The starting design is an antibody Fv against the 50S ribosomal protein L7ae of a Bacillota bacterium. All structures and binding effects here come from evaluating computer-built interfaces, with nothing measured.

Target: MSYLNMLGLAQAAGAVVAGEGAVEAALRKSRVRLLLLASDASSNTTKRFRNLARRFQVPLLVIPASKDELGKCIGKGMRAVVGLTRHEFARLIEQGVQHEERAKTL

Starting design: VH: QVQLQQSGAEVKKPGESLKISCEASGYSLRNYFIGWVRQMPGKGLEWMGIIYPAFSYTRYSPPFQGQVTITADRSITTAYLEWSSLKASDTAMYYCARLLDDDDEDDISPWGQGTLVTVSS VL: DIQMTQSPDSLAVSLGERATINCESSQTLQYNYSGTNPLAWYQQKPGQPPKLLISWNSKRASGVPDRFSGSGSGTSFTLTISSLQAEDVAVYYCQQYLYEPDTFGQGTRLEIK

Predicted starting complex, target first:
């Protein structure tokens, strides 16, 4: 199962927050286990969420998916950033991204 | 009360099939990951695999991949662990448990009471 | 797989005394969320399922007495029972849940001396 399909399942389970404002609010409430950034997120957005991830000590992954793909997999418009709020979904998605990245570098 | 109820003890012969159950008492498993754990006689605990029943999503620990099948019922109240052909080495206690997570109940990880499976020739 | 190694394998402690059980992981169990580590401790009495004592390294589960505490970070973790009671005789397991598959330590048997 692709990590995008798993992200769609996580959304259906209520384990995804999406969009810069919502994700920042969830970070401040210590509800985010993993941050995902789209591959085509702006440099300003990337820098902002890299700093927030460091500040709140939350792992951040830049994923191969575009903003359009990321929004589409969770049934939303374009989204540059999403956060996973449940540990089990977060680690399954993180491992899925890492497995796909290793396959590409071979 | 948050409980998992398992099916009763089984005495089987090598080569027989078996399906044991883990039922949520009075609630749905829809929002939970359920895992199965093996404990061989006098030994420690081993995670066998997990299921997210709402989506029938399963993952197996490597030693158990292809050795057992984890499923759930359509009503999403019961998870199952199944062998198509039991071996004597399958003799063990089997537990189901709700995995630790970040829901409102993430401080709770209920375990079933266990199902003793004895496989003897 | 992340391997979890407990020490000692068995321990005898007098009633009212402190018991300390150690757990070491083959990899860092660092989770960058609020400084918590995805490590749990379980108690198992004969004929019973394991019972969760501690989650996220240091968070006591509901109904667990204050004498149980978890500590540590990185690769080294400790379960402490500050004043041993008779009902604490059991086997204790640590568990990591950072990377699948989840893995348990081999267990530590705790007895009254």
């Amino acid at each position: 199962m692709s990590y995008l399909n798993m992200l769609g399942l996580a959304q259906a389970a209520g384990a995804v927050v999406a969009g810069e404002g919502a994700v920042e609010a969830a970070l401040r409430k210590s509800r985010v286990r993993l941050l995902l950034l789209a591959s085509d997120a702006s440099s300003n957005t990337t820098k902002r969420f890299r700093n927030l991830a460091r500040r709140f000590q939350v792992p951040l992954l830049v994923i191969p998916a575009s903003k359009d793909e990321l929004g589409k997999c969770i049934g939303k418009g374009m989204r540059a950033v999403v956060g996973l709020t449940r540990h089990e979904f977060a680690r399954l998605i993180e491992q899925g991204v890492q497995h796909e990245e290793r396959a590409k570098t071979l | 009360q948050v409980q998992l109820q398992q099916s009763g003890a089984e005495v089987k012969k090598p080569g027989e099939s078996l399906k044991i159950s883990c039922e949520a008492s009075g609630y749905s498993l829809r929002n939970y990951f359920i895992g199965w754990v093996r404990q061989m006689p006098g030994k420690g605990l081993e995670w066998m695999g997990i299921i997210y029943p709402a989506f029938s999503y399963t993952r197996y620990s490597p030693p158990f991949q292809g050795q057992v099948t984890i499923t759930a019922d359509r009503s999403i109240t019961t998870a199952y662990l199944e062998w198509s052909s039991l071996k004597a080495s399958d003799t063990a206690m089997y537990y189901c448990a709700r995995l630790l997570d970040d829901d409102d109940e993430d401080d709770i990880s209920p375990w079933g009471q266990g199902t003793l499976v004895t496989v003897s020739s | 797989d992340i391997q979890m190694t407990q020490s000692p394998d068995s321990l005898a402690v007098s009633l009212g005394e402190r018991a300390t059980i150690n757990c070491e992981s083959s990899q860092t169990l660092q989770y960058n969320y609020s400084g918590t580590n995805p490590l749990a401790w379980y108690q198992q009495k004969p004929g019973q399922p394991p019972k969760l004592l501690i989650s996220w390294n240091s968070k006591r589960a509901s109904g667990v007495p204050d004498r149980f505490s978890g500590s540590g970070s990185g690769t080294s973790f400790t379960l402490t029972i500050s004043s041993l009671q008779a009902e604490d005789v059991a086997v204790y397991y640590c568990q990591q849940y950072l990377y699948e598959p989840d893995t348990f330590g081999q267990g530590t048997r705790l007895e009254i001396k």

Antibody residues are marked HC (heavy chain) or LC (light chain) and numbered sequentially along each chain; unmarked residues are the target's.

HC F33 in CDR-H1 and HC Y52, F55 and Y57 in CDR-H2 cover a largely helical, nonpolar patch formed by M1, M6, L9, A12, A13, F89 and L92. In CDR-H3, HC D101 pairs with R86 and HC D102 with R33. The light chain surrounds H87 and reaches R91 and Q95. Each round modifies the best design so far, called the parent.

Round 1 tries HC Y52→F, at a tyrosine lying against A13 and F89. Predicted binding is essentially unchanged, and the parent stays. Phenylalanine touches the same residues, suggesting that the ring matters more than its hydroxyl.

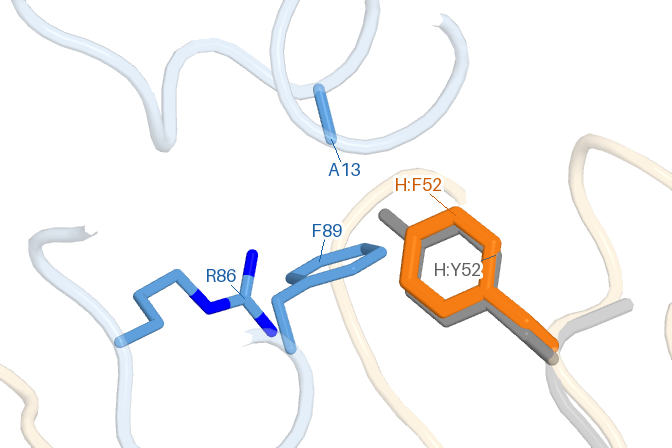
HC Y52→F beside A13, R86 and F89, with the old side chain gray, the new one orange and target residues blue. Only one of the repeated predictions is pictured each time, with dashes for its possible hydrogen bonds; a bond that most other predictions lack is treated as absent in the text.

Round 2 makes LC Q30→R in CDR-L1, where glutamine has no consistent partner. The result is a predicted gain, and this becomes the parent. Arginine forms a salt bridge with E94, and LC Y99 also picks up a hydrogen bond to E94. The long, positive side chain probably helps by reaching an unused acid.

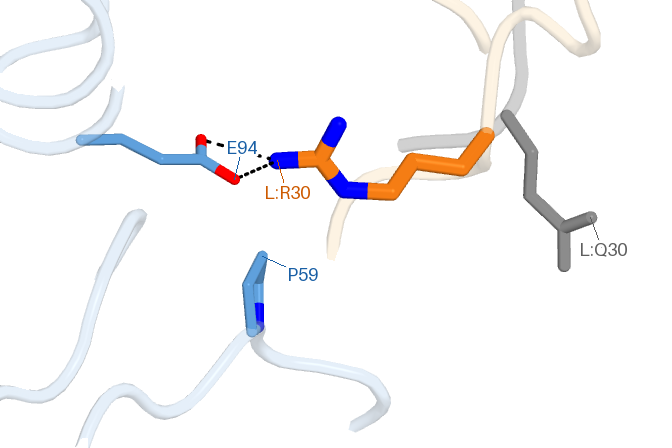
LC Q30→R with target P59 and E94.

In round 3, HC F33→Y alters the ring that rests on E88, F89 and L92. A predicted loss follows. Tyrosine keeps these neighbors, although the bond from LC Y99 to E94 disappears. The contacts explain little, but the hydroxyl may be hard to accommodate here.

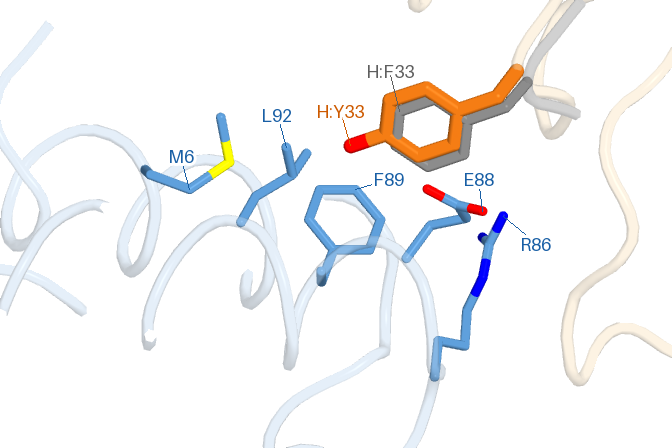
HC F33→Y among M6, R86, E88, F89 and L92.

Round 4 tests LC D102→S in CDR-L3. This aspartate pairs with R91 but also sits near the similarly charged E88. The swap brings a predicted loss. Serine makes no lasting contact, LC Y33 leaves S30, and LC Y97 loses its backbone hydrogen bond to R91. The salt bridge is apparently worth more than relief from the repulsion.

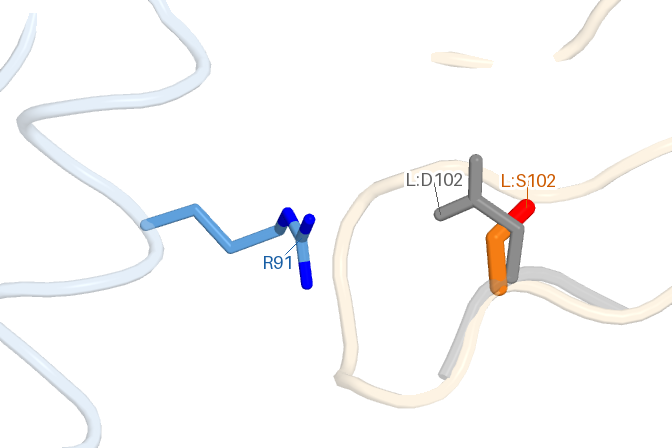
LC D102→S next to R91.

Round 5 combines HC S28→T/Y52→F/Y57→F. In the parent, HC S28 is free of the target, HC Y52 touches F89 and hydrogen-bonds to R86, and HC Y57 lies on M1, M6 and L92. Together the swaps give a predicted gain and are carried forward.

HC T28 remains unengaged, HC F52 meets A13 and F89, and HC F57 contacts M1, L9 and L92. HC N31 adds a hydrogen bond to R86, while LC Y99 loses its bond to E94. Rings without hydroxyls plausibly suit this greasy patch, but HC Y52→F was neutral alone and no single swap can be credited.

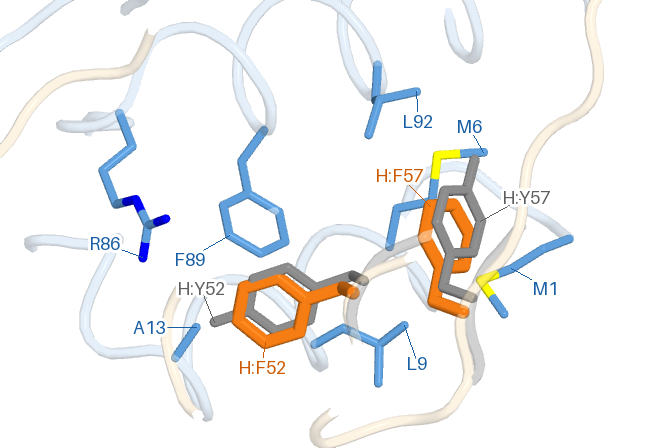
HC Y52→F/Y57→F with M1, M6, L9, A13, R86, F89 and L92.

Round 6 applies HC L99→F/D101→S and LC D102→M. The leucine touches E88, HC D101 pairs with R86 and bonds to the H87 backbone, and LC D102 pairs with R91. The predicted loss is large. HC F99 finds no partner, HC S101 hydrogen-bonds to E88, and LC M102 merely leans on R91. Giving up the salt bridges to R86 and R91 is a likely cause, in keeping with round 4.

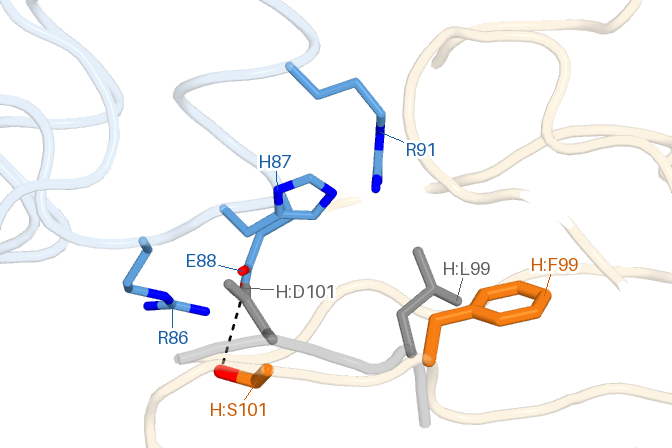
HC L99→F/D101→S near R86, H87, E88 and R91.

Round 7 puts HC F33→K at the ring contacting E88, F89 and L92. This produces a large predicted loss, and the antibody no longer settles into a reliable position. Although E88 offers an opposite charge, lysine presumably cannot replace a flat, nonpolar face against F89 and L92.

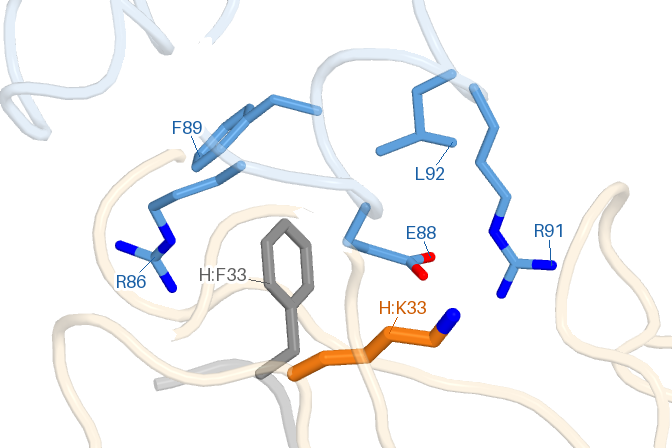
HC F33→K, overlaid on the parent's pose, with R86, E88, F89, R91 and L92.

Round 8 joins HC L99→P with LC Y31→S/Y99→R. HC L99 touches E88, LC Y31 has no stable contact in this parent, and LC Y99 rests on Q95. The combination earns a predicted gain and becomes the parent.

Neither the proline nor the serine engages the target. LC R99 stays against Q95 and adds a hydrogen bond to Q98, despite approaching the positive R102. HC F57 gains M6, while some packing on R86 and R33 is lost. The new bond may help, and proline may stiffen CDR-H3, but the effects cannot be separated.

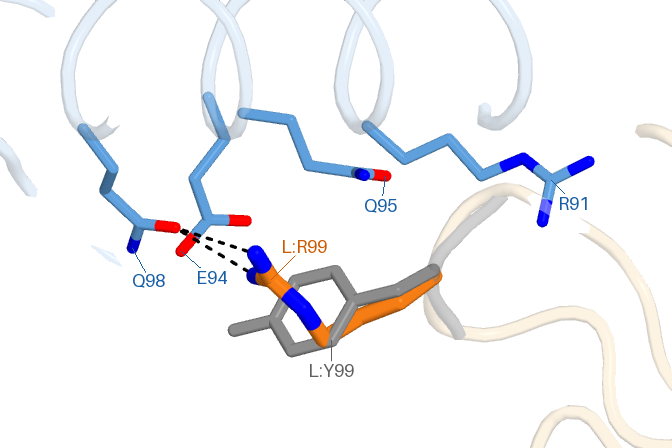
LC Y99→R alongside R91, E94, Q95 and Q98.

Round 9 introduces HC F33→E and LC L98→R/D102→T. The phenylalanine sits on E88, F89 and L92, the leucine grazes H87, R91 and Q95, and the aspartate pairs with R91. A large predicted loss results, with no dependable placement of the antibody. Any of the swaps could contribute: in the parent's arrangement they would put an acid by E88, put a base by R91 and remove a salt bridge.

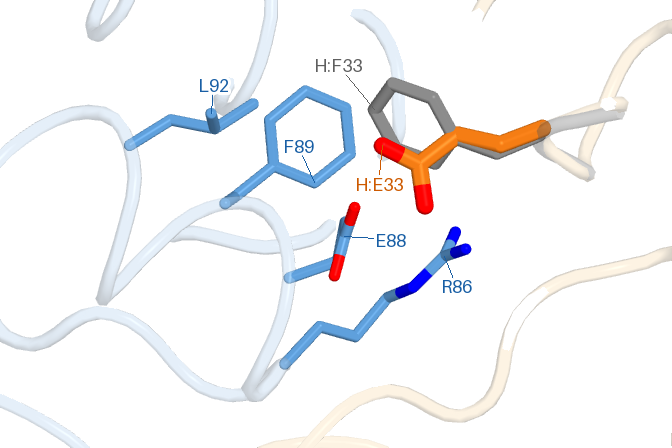
HC F33→E, superimposed on the parent's pose, with R86, E88, F89 and L92.

Round 10 makes HC N31→D, where asparagine hydrogen-bonds to R86 through both backbone and side chain. The outcome is a predicted loss. Only the backbone bond survives, and no salt bridge forms. R86 already pairs with HC D101, so another acid may pay the cost of shedding water for little return.

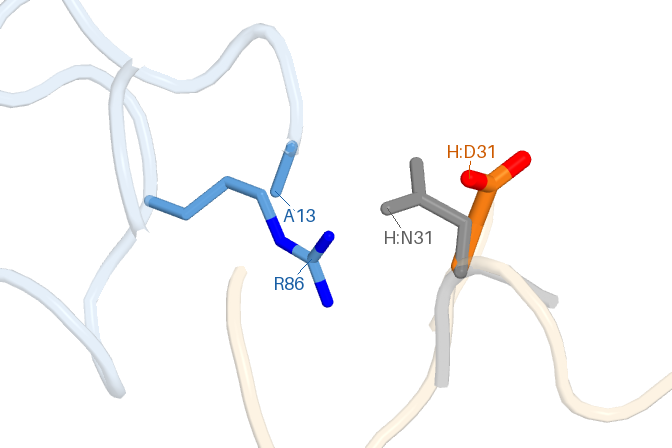
HC N31→D near A13 and R86.

Round 11 tries HC F52→L/F57→W and LC Y97→K. HC F52 contacts A13 and F89, and HC F57 spans M1, M6, L9 and L92. LC Y97 lies on H87 and bonds through its backbone to H87 and R91. Here the predicted loss is large.

Leucine gives up A13, and tryptophan gives up L92. Lysine keeps the backbone bonds and pairs with E88, but stops packing on H87 and brings positive charge near R91. The new salt bridge seemingly cannot offset the poorer fit.

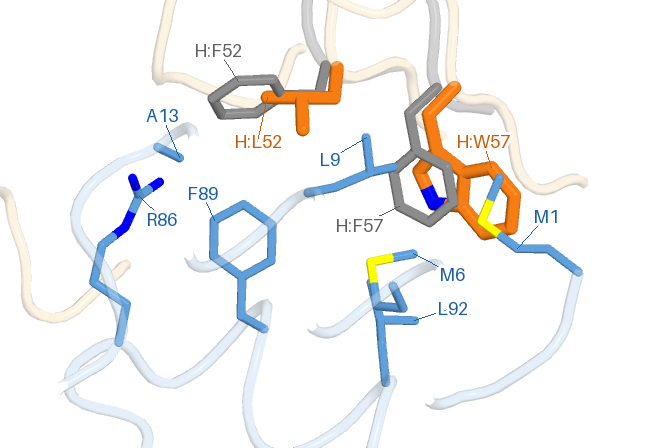
HC F52→L/F57→W with M1, M6, L9, A13, R86, F89 and L92.

Round 12 combines HC R59→F/P99→I with LC R30→N. HC R59 touches L92, the proline makes no regular contact, and LC R30 lies on P59 while pairing with E94. The set comes out as a predicted loss. HC F59 retains L92 and HC I99 reaches E88, but LC N30 has no partner. Losing the E94 salt bridge is a plausible cause, mirroring round 2.

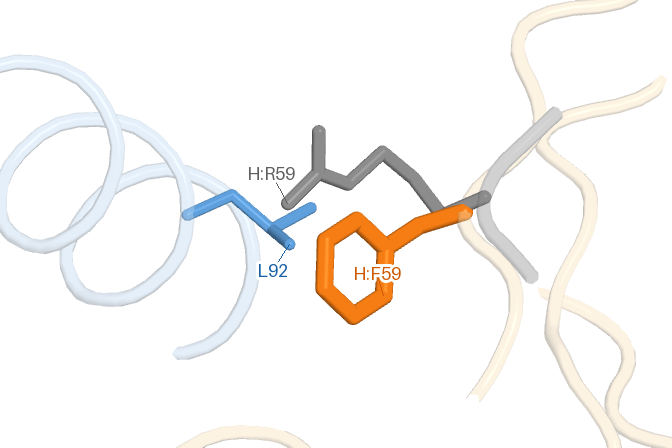
HC R59→F beside L92.

Round 13 tests HC F57→Y/D101→N and LC Y97→I. HC F57 covers M1, M6, L9 and L92; HC D101 pairs with R86 and bonds to the backbone of H87 and E88; LC Y97 rests on H87. The changes cause a large predicted loss.

Tyrosine misses L9, asparagine keeps only its packing on E88, and isoleucine preserves the backbone bonds to H87 and R91 without packing on H87. As in round 6, removing the charge of HC D101 may be costly, though it is not isolated.

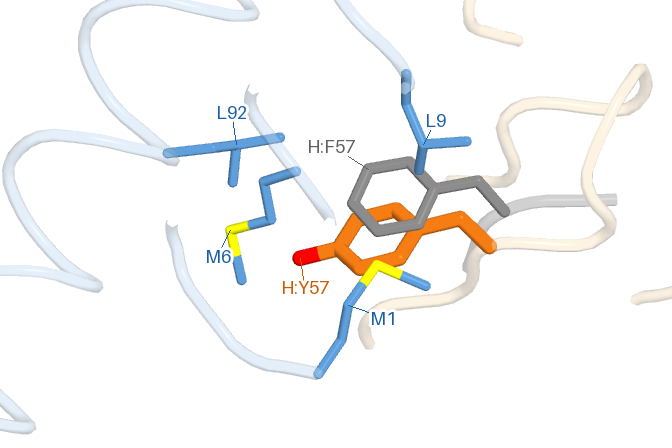
HC F57→Y against M1, M6, L9 and L92.

Round 14 brings HC F57→R and LC Y33→K/L98→Y. HC F57 occupies the nonpolar patch, LC Y33 touches S30 and R33 and hydrogen-bonds to the latter, and LC L98 only brushes H87, R91 and Q95. Again there is a large predicted loss, and the binding orientation becomes uncertain. Arginine among methionines and leucines, and lysine beside R33, are both plausible mismatches.

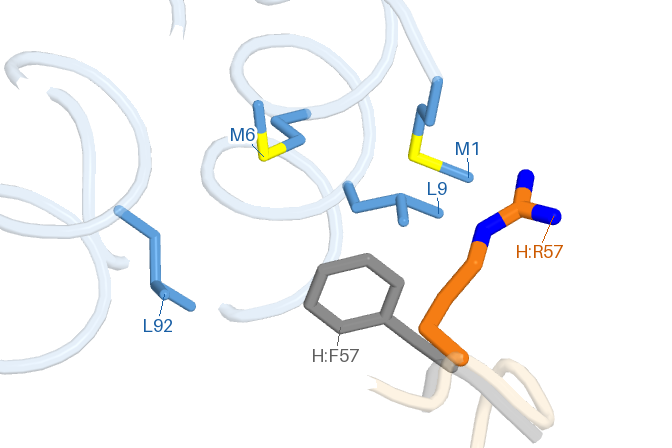
HC F57→R, placed on the parent's pose, with M1, M6, L9 and L92.

Round 15 makes HC R59→V, at the arginine touching L92. Predicted binding holds level, so the parent is kept. Valine also contacts L92, and HC I50 now meets E88. This position appears to need no charge.

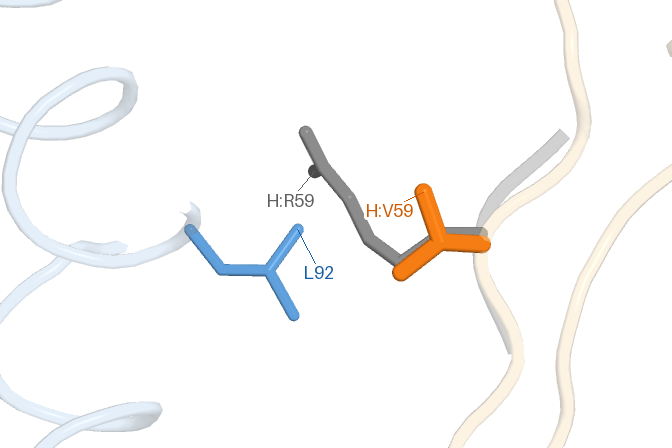
HC R59→V next to L92.

Round 16 applies HC F33→Y to the current parent, whose ring still sits on E88, F89 and L92. This time the predicted loss is large. Tyrosine keeps E88 but slips off F89 and L92, and LC R30 leaves P59. Together with round 3, this suggests that the site tolerates even an added hydroxyl poorly.

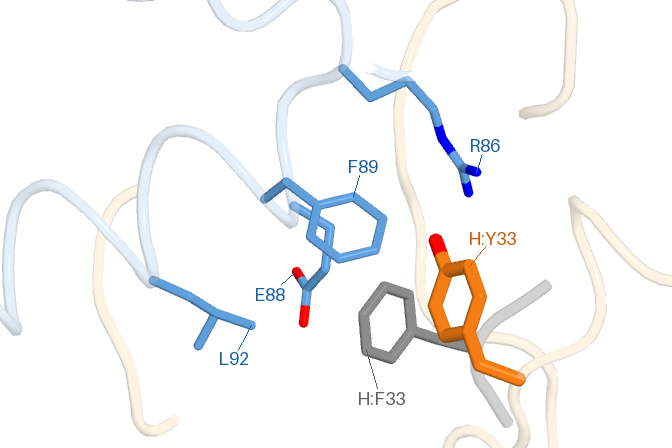
HC F33→Y with R86, E88, F89 and L92.

The best design overall is that of round 8, carrying HC S28→T/Y52→F/Y57→F/L99→P and LC Q30→R/Y31→S/Y99→R. It shows a large predicted gain over the start, with a confidently modelled interface.

Final design: VH: QVQLQQSGAEVKKPGESLKISCEASGYTLRNYFIGWVRQMPGKGLEWMGIIFPAFSFTRYSPPFQGQVTITADRSITTAYLEWSSLKASDTAMYYCARPLDDDDEDDISPWGQGTLVTVSS VL: DIQMTQSPDSLAVSLGERATINCESSQTLRSNYSGTNPLAWYQQKPGQPPKLLISWNSKRASGVPDRFSGSGSGTSFTLTISSLQAEDVAVYYCQQYLREPDTFGQGTRLEIK

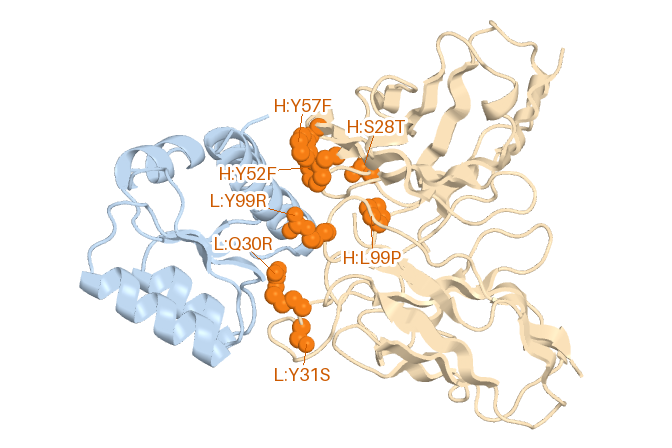
The final complex, with the target pale blue, the antibody pale orange and side chains that differ from the start as orange spheres.

For this target, the predictions favor nonpolar rings over the patch from M1, M6, L9 and A13 to F89 and L92. Phenylalanine at HC 33 is the clearest preference. The best design also has it at HC 52, 55 and 57, although tyrosine did as well at HC 52 and HC 55 was never varied.

Around that patch, they favor matched charges: aspartate at HC 101 for R86 and at LC 102 for R91, and arginine at LC 30 for E94. HC D102, also unvaried, pairs with R33. Asparagine at HC 31 suits R86, while LC Y33 on R33, LC Y97 on H87 and LC R99 by Q95 and Q98 have support only from combined swaps. HC 59 is more permissive.

The changes to avoid, by these predictions, are a hydroxyl or charge at HC 33, removal of established salt bridges, and an extra acid at HC 31 simply because an arginine is nearby.